# A nanobody against a Gloeothece DUF4327 protein

The nanobody covered a mostly helical surface of a DUF4327 domain-containing protein from Gloeothece, where tryptophans and leucines lay among lysines and aspartates. All structures and effects described here were computed, and none was checked by experiment.

Target: MTNQVAHPMVKFQRKVTTLVESKVIKSSDSIWKLALLYGDEWSFWKKELLDFGFTMQDPVQEVLLVEAWDEE

Starting nanobody: QVQLQESGGGLVQAGGSLRLSCAASGRISDDYAMAWFRQTPGKEREFVAAILLSDGDTLYADSVKGRLTISRGNAKNTVSLQMNVLKPDDTAVYYCAAIDLSGIEMKKYWGQGTQVTVSS

The predicted pose of the binder on its target:
Amino acid sequence: MTNQVAHPMVKFQRKVTTLVESKVIKSSDSIWKLALLYGDEWSFWKKELLDFGFTMQDPVQEVLLVEAWDEE
Amino acid sequence: QVQLQESGGGLVQAGGSLRLSCAASGRISDDYAMAWFRQTPGKEREFVAAILLSDGDTLYADSVKGRLTISRGNAKNTVSLQMNVLKPDDTAVYYCAAIDLSGIEMKKYWGQGTQVTVSS
Repeated sequence: MTNQVAHPMVKFQRKVTTLVESKVIKSSDSIWKLALLYGDEWSFWKKELLDFGFTMQDPVQEVLLVEAWDEE
Repeated sequence: QVQLQESGGGLVQAGGSLRLSCAASGRISDDYAMAWFRQTPGKEREFVAAILLSDGDTLYADSVKGRLTISRGNAKNTVSLQMNVLKPDDTAVYYCAAIDLSGIEMKKYWGQGTQVTVSS
């Protein structure tokens, strides 16, 4: 078993999971709500989400279902 | 492009209430959210609340849940912020924003701000 540094978007997914578990947002909520909650860190995550093919109106649930980001 | 005008700020005693309003003019579509932010001297603007114009869906910062309520106003492209049980920590300049959700940039347009001061 090799030690891996998690893809930065895995950290983002963990943060989103926390928001859903604490009921700040619902998994059915649109991604735009994340933009307002994350502020300064958003520009990196927005770029990654857009590169992956998301839109700001997609539900948060779809982000949580991603199993692999740009792994090579 | 988009112009925003806030109103309703002022001085209020702790525990009191205040209602802010914001009217947007210019080109605004249902793909916009309208939001309130606030700022104290020496700090960055802090998100307070937002509402999606298409369906009225809302989002609140944890610090204001249960005390502040954003709603669409009676006039088109108008939002209000009902502020209840106000605390001295709520003292800030409150900015209205319109946020273009249709673009990759999520372009934000800002009002000039309205001062809210909560005395103890």

Residues are numbered sequentially along each chain, without an antibody numbering scheme. At the start, the binder's CDR2 met target Trp32, Lys33, Leu36 and Leu37, while CDR3 reached target Trp32, Ala35, Trp42, Lys46 and Leu50. Each variant was made from the best design so far and compared with it.

## T58R, L59F and I104M

Together, T58R, L59F and I104M were predicted to destabilize the complex severely. Binder Leu59 had packed against target Lys33, Leu36 and Leu37, while Thr58 and Ile104 had made backbone hydrogen bonds to target Lys33 and Lys46, respectively. The variant had no reliable pose, leaving the cause open.

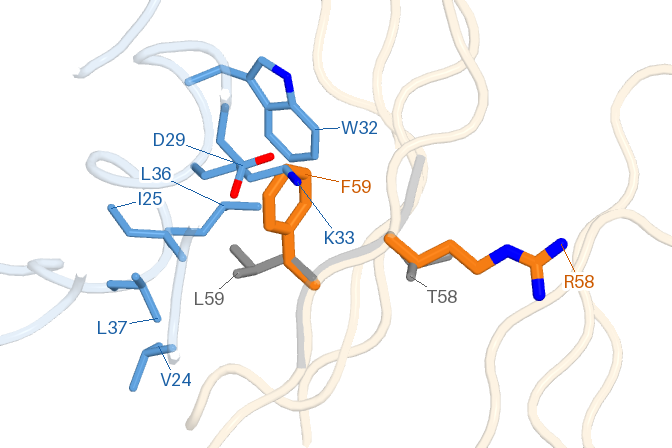
L59F and T58R overlaid on the earlier pose near target Lys33, Leu36 and Leu37, with old side chains gray, new ones orange and target residues blue. Here and below, any dashes link polar atoms that lie close in one sampled model; a bond that most other predictions lack is treated as absent in the text.

## L52I, L59F and L101S

The predicted effect of L52I, L59F and L101S was negative. All three binder leucines had packed against the target, Leu52 and Leu101 on Trp32. Serine offers little greasy surface to an aromatic ring, but the uncertain placement prevented singling out one mutation.

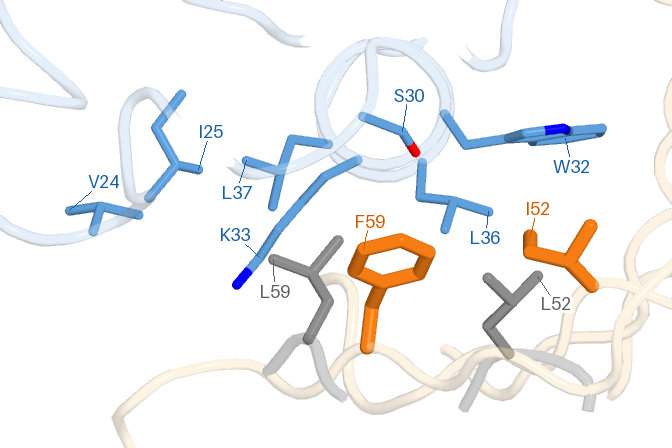
L59F and L52I near target Trp32, Lys33, Leu36 and Leu37.

## A50I, D57G and L101V

With A50I, D57G and L101V, the nanobody was expected to be a far weaker binder, and its orientation was unresolved. Binder Ala50 and Leu101 had rested on target Trp32, and glycine could not replace Asp57's salt bridge to target Lys33.

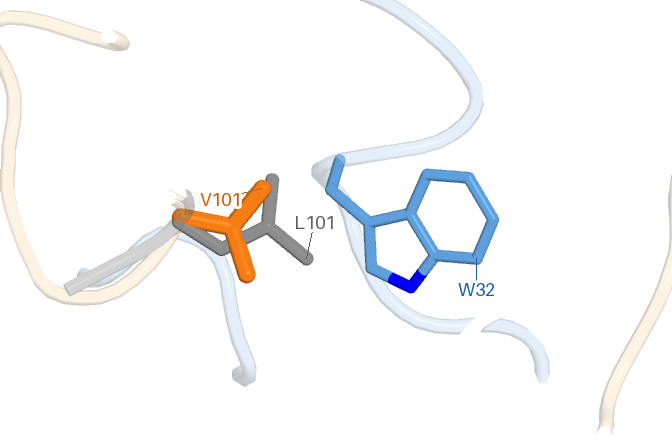
L101V overlaid on the earlier pose beside target Trp32.

## A50Y, L52A and K108R

A50Y, L52A and K108R had a strongly negative predicted effect. One binder side chain on target Trp32 grew and another shrank, possibly spoiling the fit, though no dependable structure showed this. Binder Lys108 had made no consistent contact.

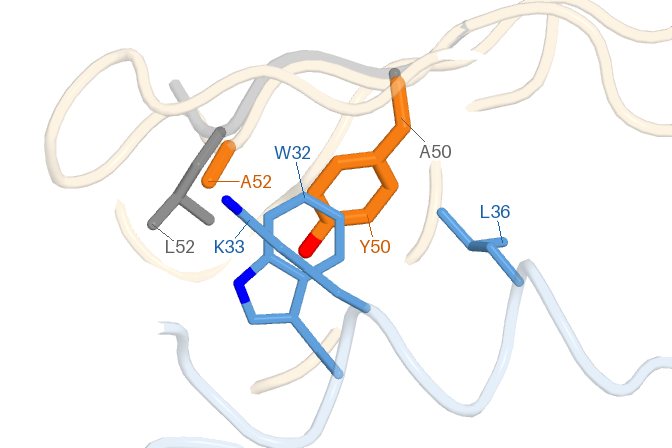
A50Y and L52A overlaid on the earlier pose near target Trp32, Lys33 and Leu36.

## L52Y, I99E and E105Q

A large destabilization was predicted for L52Y, I99E and E105Q. Binder Leu52 had packed on target Trp32, whereas Ile99 and Glu105 had only grazed target Leu36 and Lys46. Added bulk or a charge beside leucine may have hurt, but the variant could not be placed reliably.

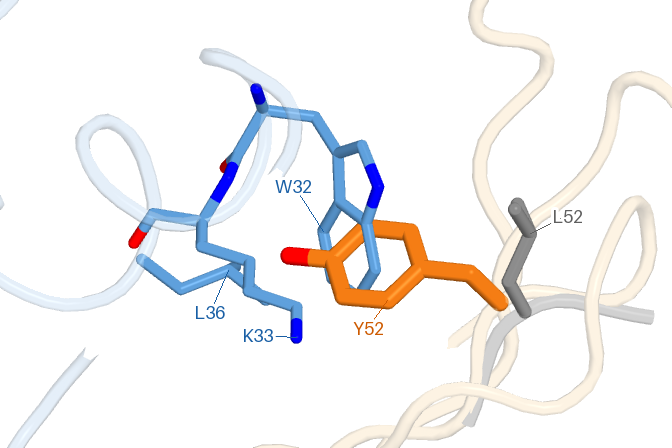
L52Y overlaid on the earlier pose near target Trp32, Lys33 and Leu36.

## D57G, I99V and L101I

Combining D57G, I99V and L101I was expected to give a much weaker binder. The two CDR3 swaps, beside target Leu36 and Trp32, were conservative, casting suspicion on the removal of binder Asp57's charge. Without a trustworthy pose, this remained an inference.

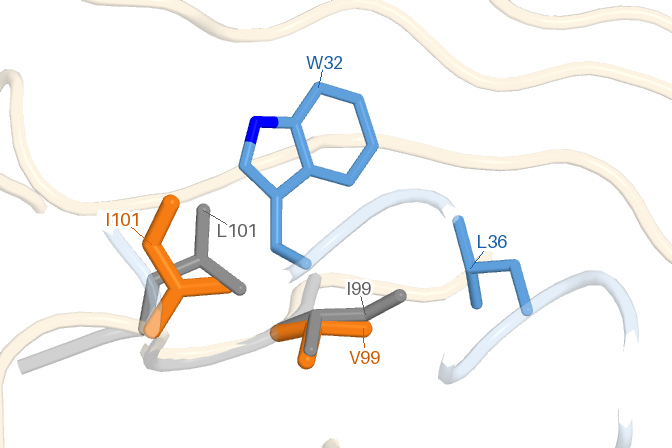
L101I and I99V overlaid on the earlier pose near target Trp32 and Leu36.

## L52Q, T58R and G103L

L52Q, T58R and G103L were predicted to stabilize the complex. Binder Gln52 still packed on target Trp32 and added a hydrogen bond to it, which leucine's side chain cannot make. Arg58 retained the backbone bond to target Lys33, and Leu103 brushed target Met56 where glycine had made no steady contact. Binder Ile104 and Met106 also gained packing, on target Lys46 and Trp32. Their separate contributions unresolved, all three mutations entered the best design so far.

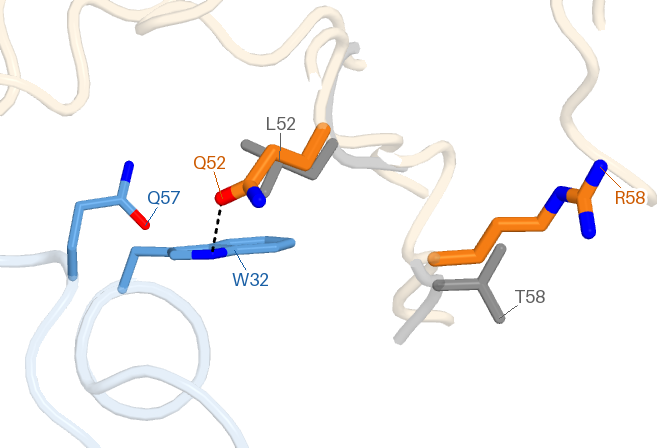
L52Q and T58R near target Trp32 and Gln57.

## R58Y

R58Y left the predicted binding essentially unchanged. The binder's hydrogen bond to target Lys33 persisted, as suits a bond made through the backbone, although Gln52 lost its packing on target Trp32. Arg58 stayed.

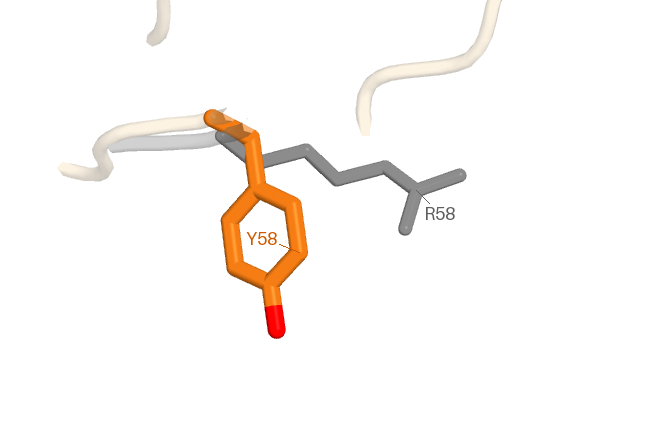
R58Y, with no target residue close enough to be drawn.

## D57W

On its own, D57W was predicted to destabilize the complex greatly. Binder Asp57 had paired with target Lys33 despite lying near the like-charged target Asp29. No credible pose emerged with tryptophan. Together with both glycine variants, this suggested that the salt bridge mattered, although bulk may also have contributed.

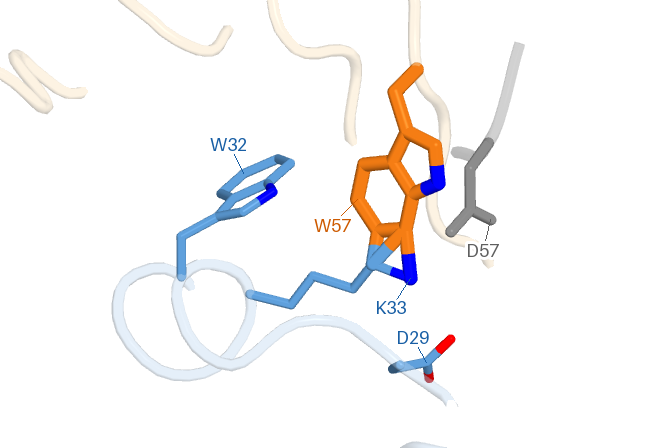
D57W near target Asp29, Trp32 and Lys33.

## I104M

For I104M, the predicted effect was positive. Binder Ile104 had packed on target Lys46, Leu50 and Met56. Methionine contacted target Trp42, Leu49, Leu50, Thr55 and Met56, and made a backbone hydrogen bond to Trp42. Its flexible, unbranched chain probably reached further into this hydrophobic pocket. The mutation, earlier obscured in a triple variant, was carried forward.

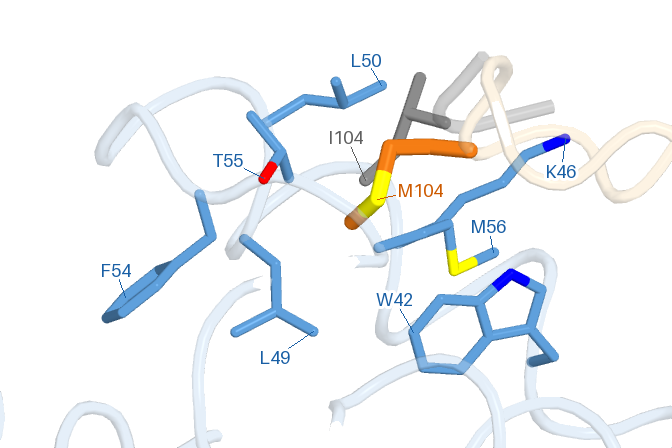
I104M among target Trp42, Leu49, Leu50, Thr55 and Met56.

## D57S, L101G and L103F

The variant carrying D57S, L101G and L103F was expected to be a far weaker binder. It removed the binder side chains that paired with target Lys33 and packed on target Trp32, and enlarged one near target Met56. Any could have contributed, since the binding mode was uncertain.

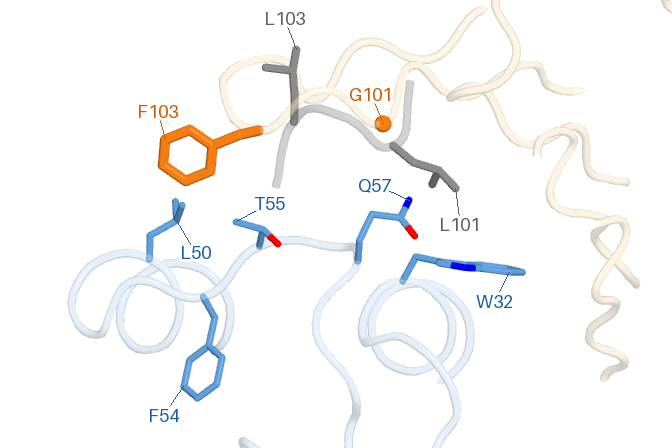
L101G and L103F overlaid on the earlier pose near target Trp32, Leu50 and Phe54.

## M104E

M104E had a negative predicted effect. Of methionine's packing partners, glutamate kept only target Leu50, and the backbone hydrogen bond moved from target Trp42 to Lys46. Binder Arg58 also lost its bond to target Lys33. A carboxylate is costly to bury, which probably explained its retreat from the pocket.

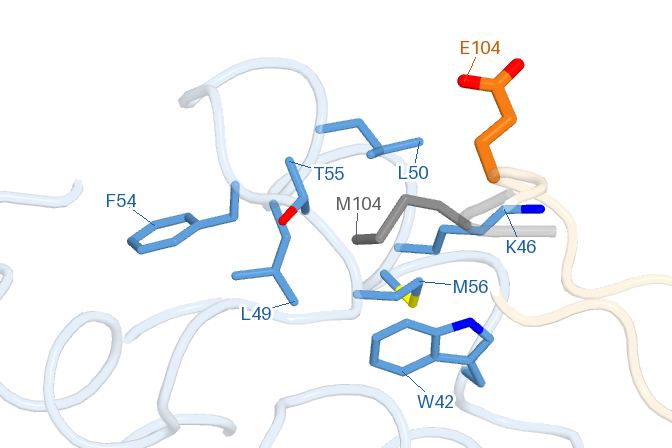
M104E near target Trp42, Lys46, Leu49 and Leu50.

## L101W

L101W was expected to make a stronger binder. Leucine had packed only on target Trp32, whereas the broad indole ring also reached target Leu36 and Met56. Binder Leu103, Met104 and Glu105 gained packing on target Leu50, Phe54 and Lys46, respectively. This apparently outweighed losses that included binder Gln52's hydrogen bonds to target Trp32 and Gln57. The variant became the best design so far.

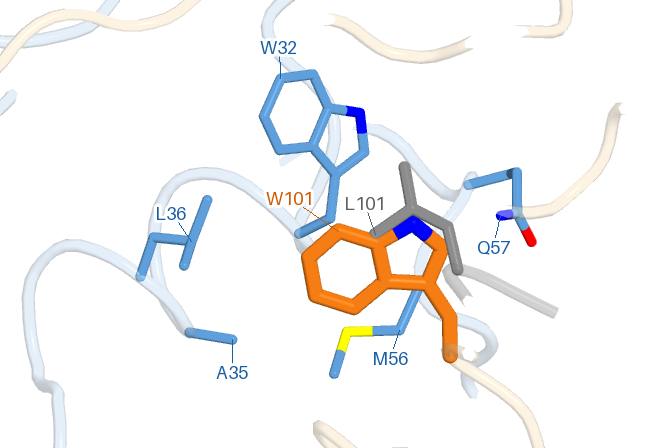
L101W beside target Trp32, Leu36 and Met56.

## R58Q

The predicted effect of R58Q was neutral. Glutamine preserved the binder's backbone bond to target Lys33, suggesting that arginine's charge added little. The mutation was not adopted.

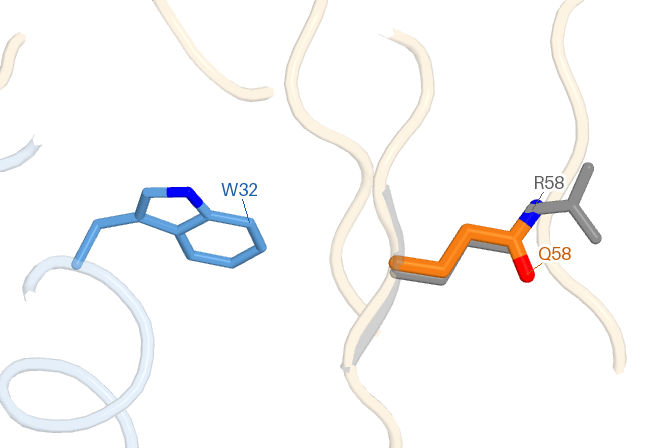
R58Q near target Trp32.

## Q52R

Q52R was predicted to destabilize the complex sharply. Arginine kept glutamine's packing on target Trp32 and added hydrogen bonds to target Ser30 and Gln57, while binder Met106 lost contact with target Gly39. These contacts did not explain so large a loss.

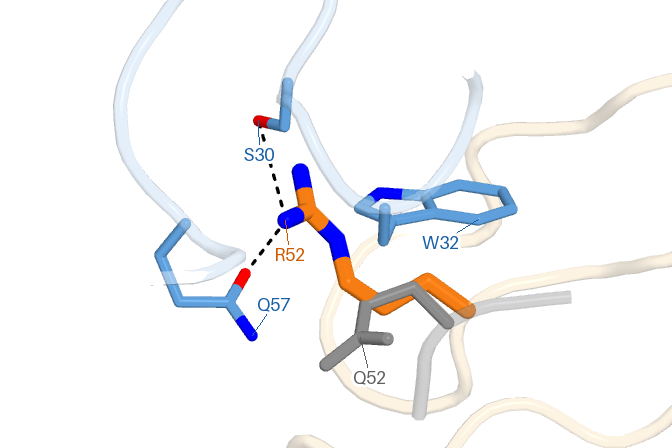
Q52R near target Ser30, Trp32 and Gln57.

## L103G

Reverting with L103G was expected to yield a weaker binder. Binder Leu103 had packed against target Leu50, which glycine scarcely reached. The lost hydrophobic contact, and perhaps a floppier CDR3, offered a plausible reason.

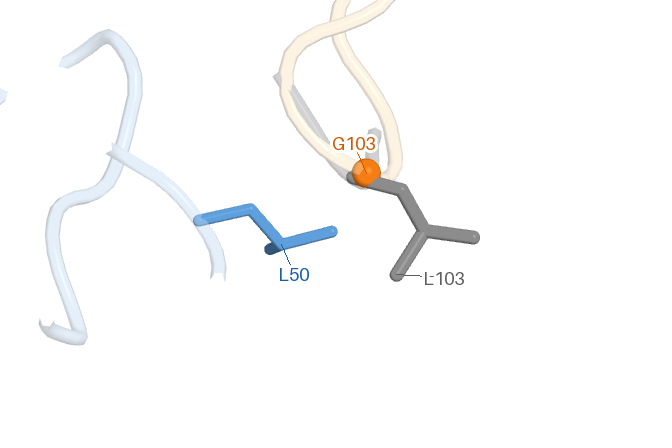
L103G beside target Leu50.

## R58V, L59W and M104F

For R58V, L59W and M104F together, the predicted effect was strongly negative. Binder Val58 lost the backbone bond to target Lys33, while Trp59 kept leucine's partners. Phe104 occupied the pocket, gaining target Ile31 and Lys46 but losing Leu50. The larger rings may have strained the fit, but no mutation was isolated.

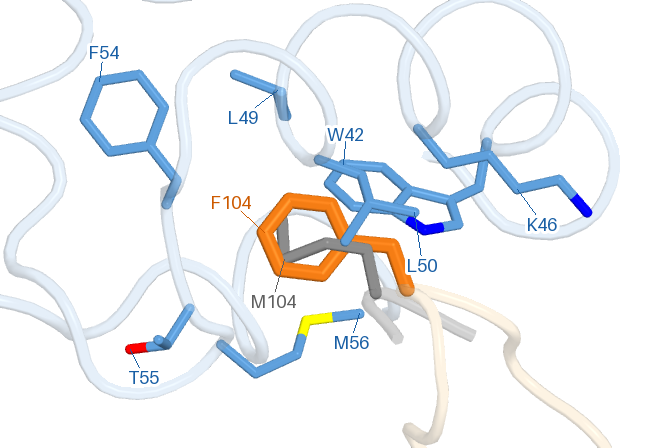
M104F among target Trp42, Lys46, Leu49 and Phe54.

## R58T

Restoring threonine with R58T made no appreciable difference to the predicted stability. The binder's backbone bond to target Lys33 remained, so the earlier triple gain probably owed little to arginine. Arg58 was retained.

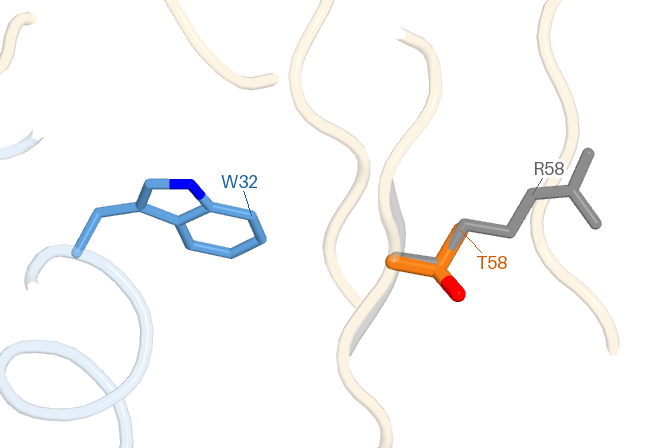
R58T near target Trp32.

## The final design

The best design overall carried L52Q, T58R, L101W, G103L and I104M. It had a confidently modelled interface and was expected to be a much stronger binder than the starting nanobody.

Final nanobody: QVQLQESGGGLVQAGGSLRLSCAASGRISDDYAMAWFRQTPGKEREFVAAIQLSDGDRLYADSVKGRLTISRGNAKNTVSLQMNVLKPDDTAVYYCAAIDWSLMEMKKYWGQGTQVTVSS

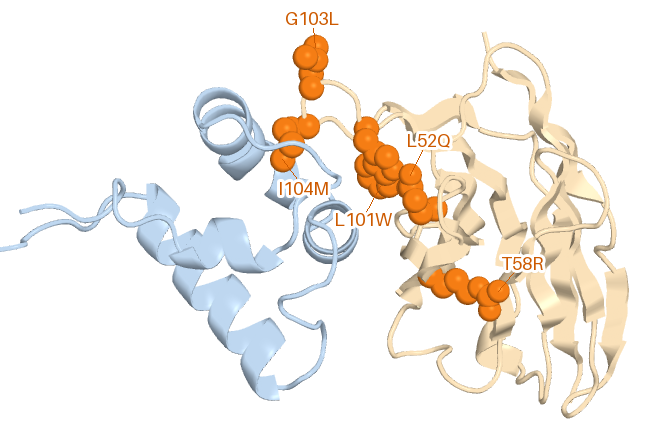
The whole final complex, with the target pale blue, the binder pale orange and side chains that differ from the start as orange spheres.

## What this target wants from a binder

The predictions favored hydrophobic coverage from CDR3: a broad aromatic at binder position 101 across target Trp32, Leu36 and Met56, leucine at 103 against target Leu50, and flexible methionine at 104 in the pocket lined by target Trp42, Leu49, Leu50 and Phe54. Binder Met106 packed on target Ala35, Leu36 and Trp42, and Glu105 formed a salt bridge with target Lys46, though neither was varied alone.

In CDR2, they favored Asp57 opposite target Lys33, neutral Gln52 against target Trp32, and keeping Leu59 over target Leu36 and Leu37, although Leu59 was only replaced in combinations. Binder position 58 accepted arginine, tyrosine, glutamine or threonine, each preserving the backbone bond. The changes to avoid, by these predictions, were replacing Asp57 or placing arginine at 52, glycine at 103 or glutamate at 104.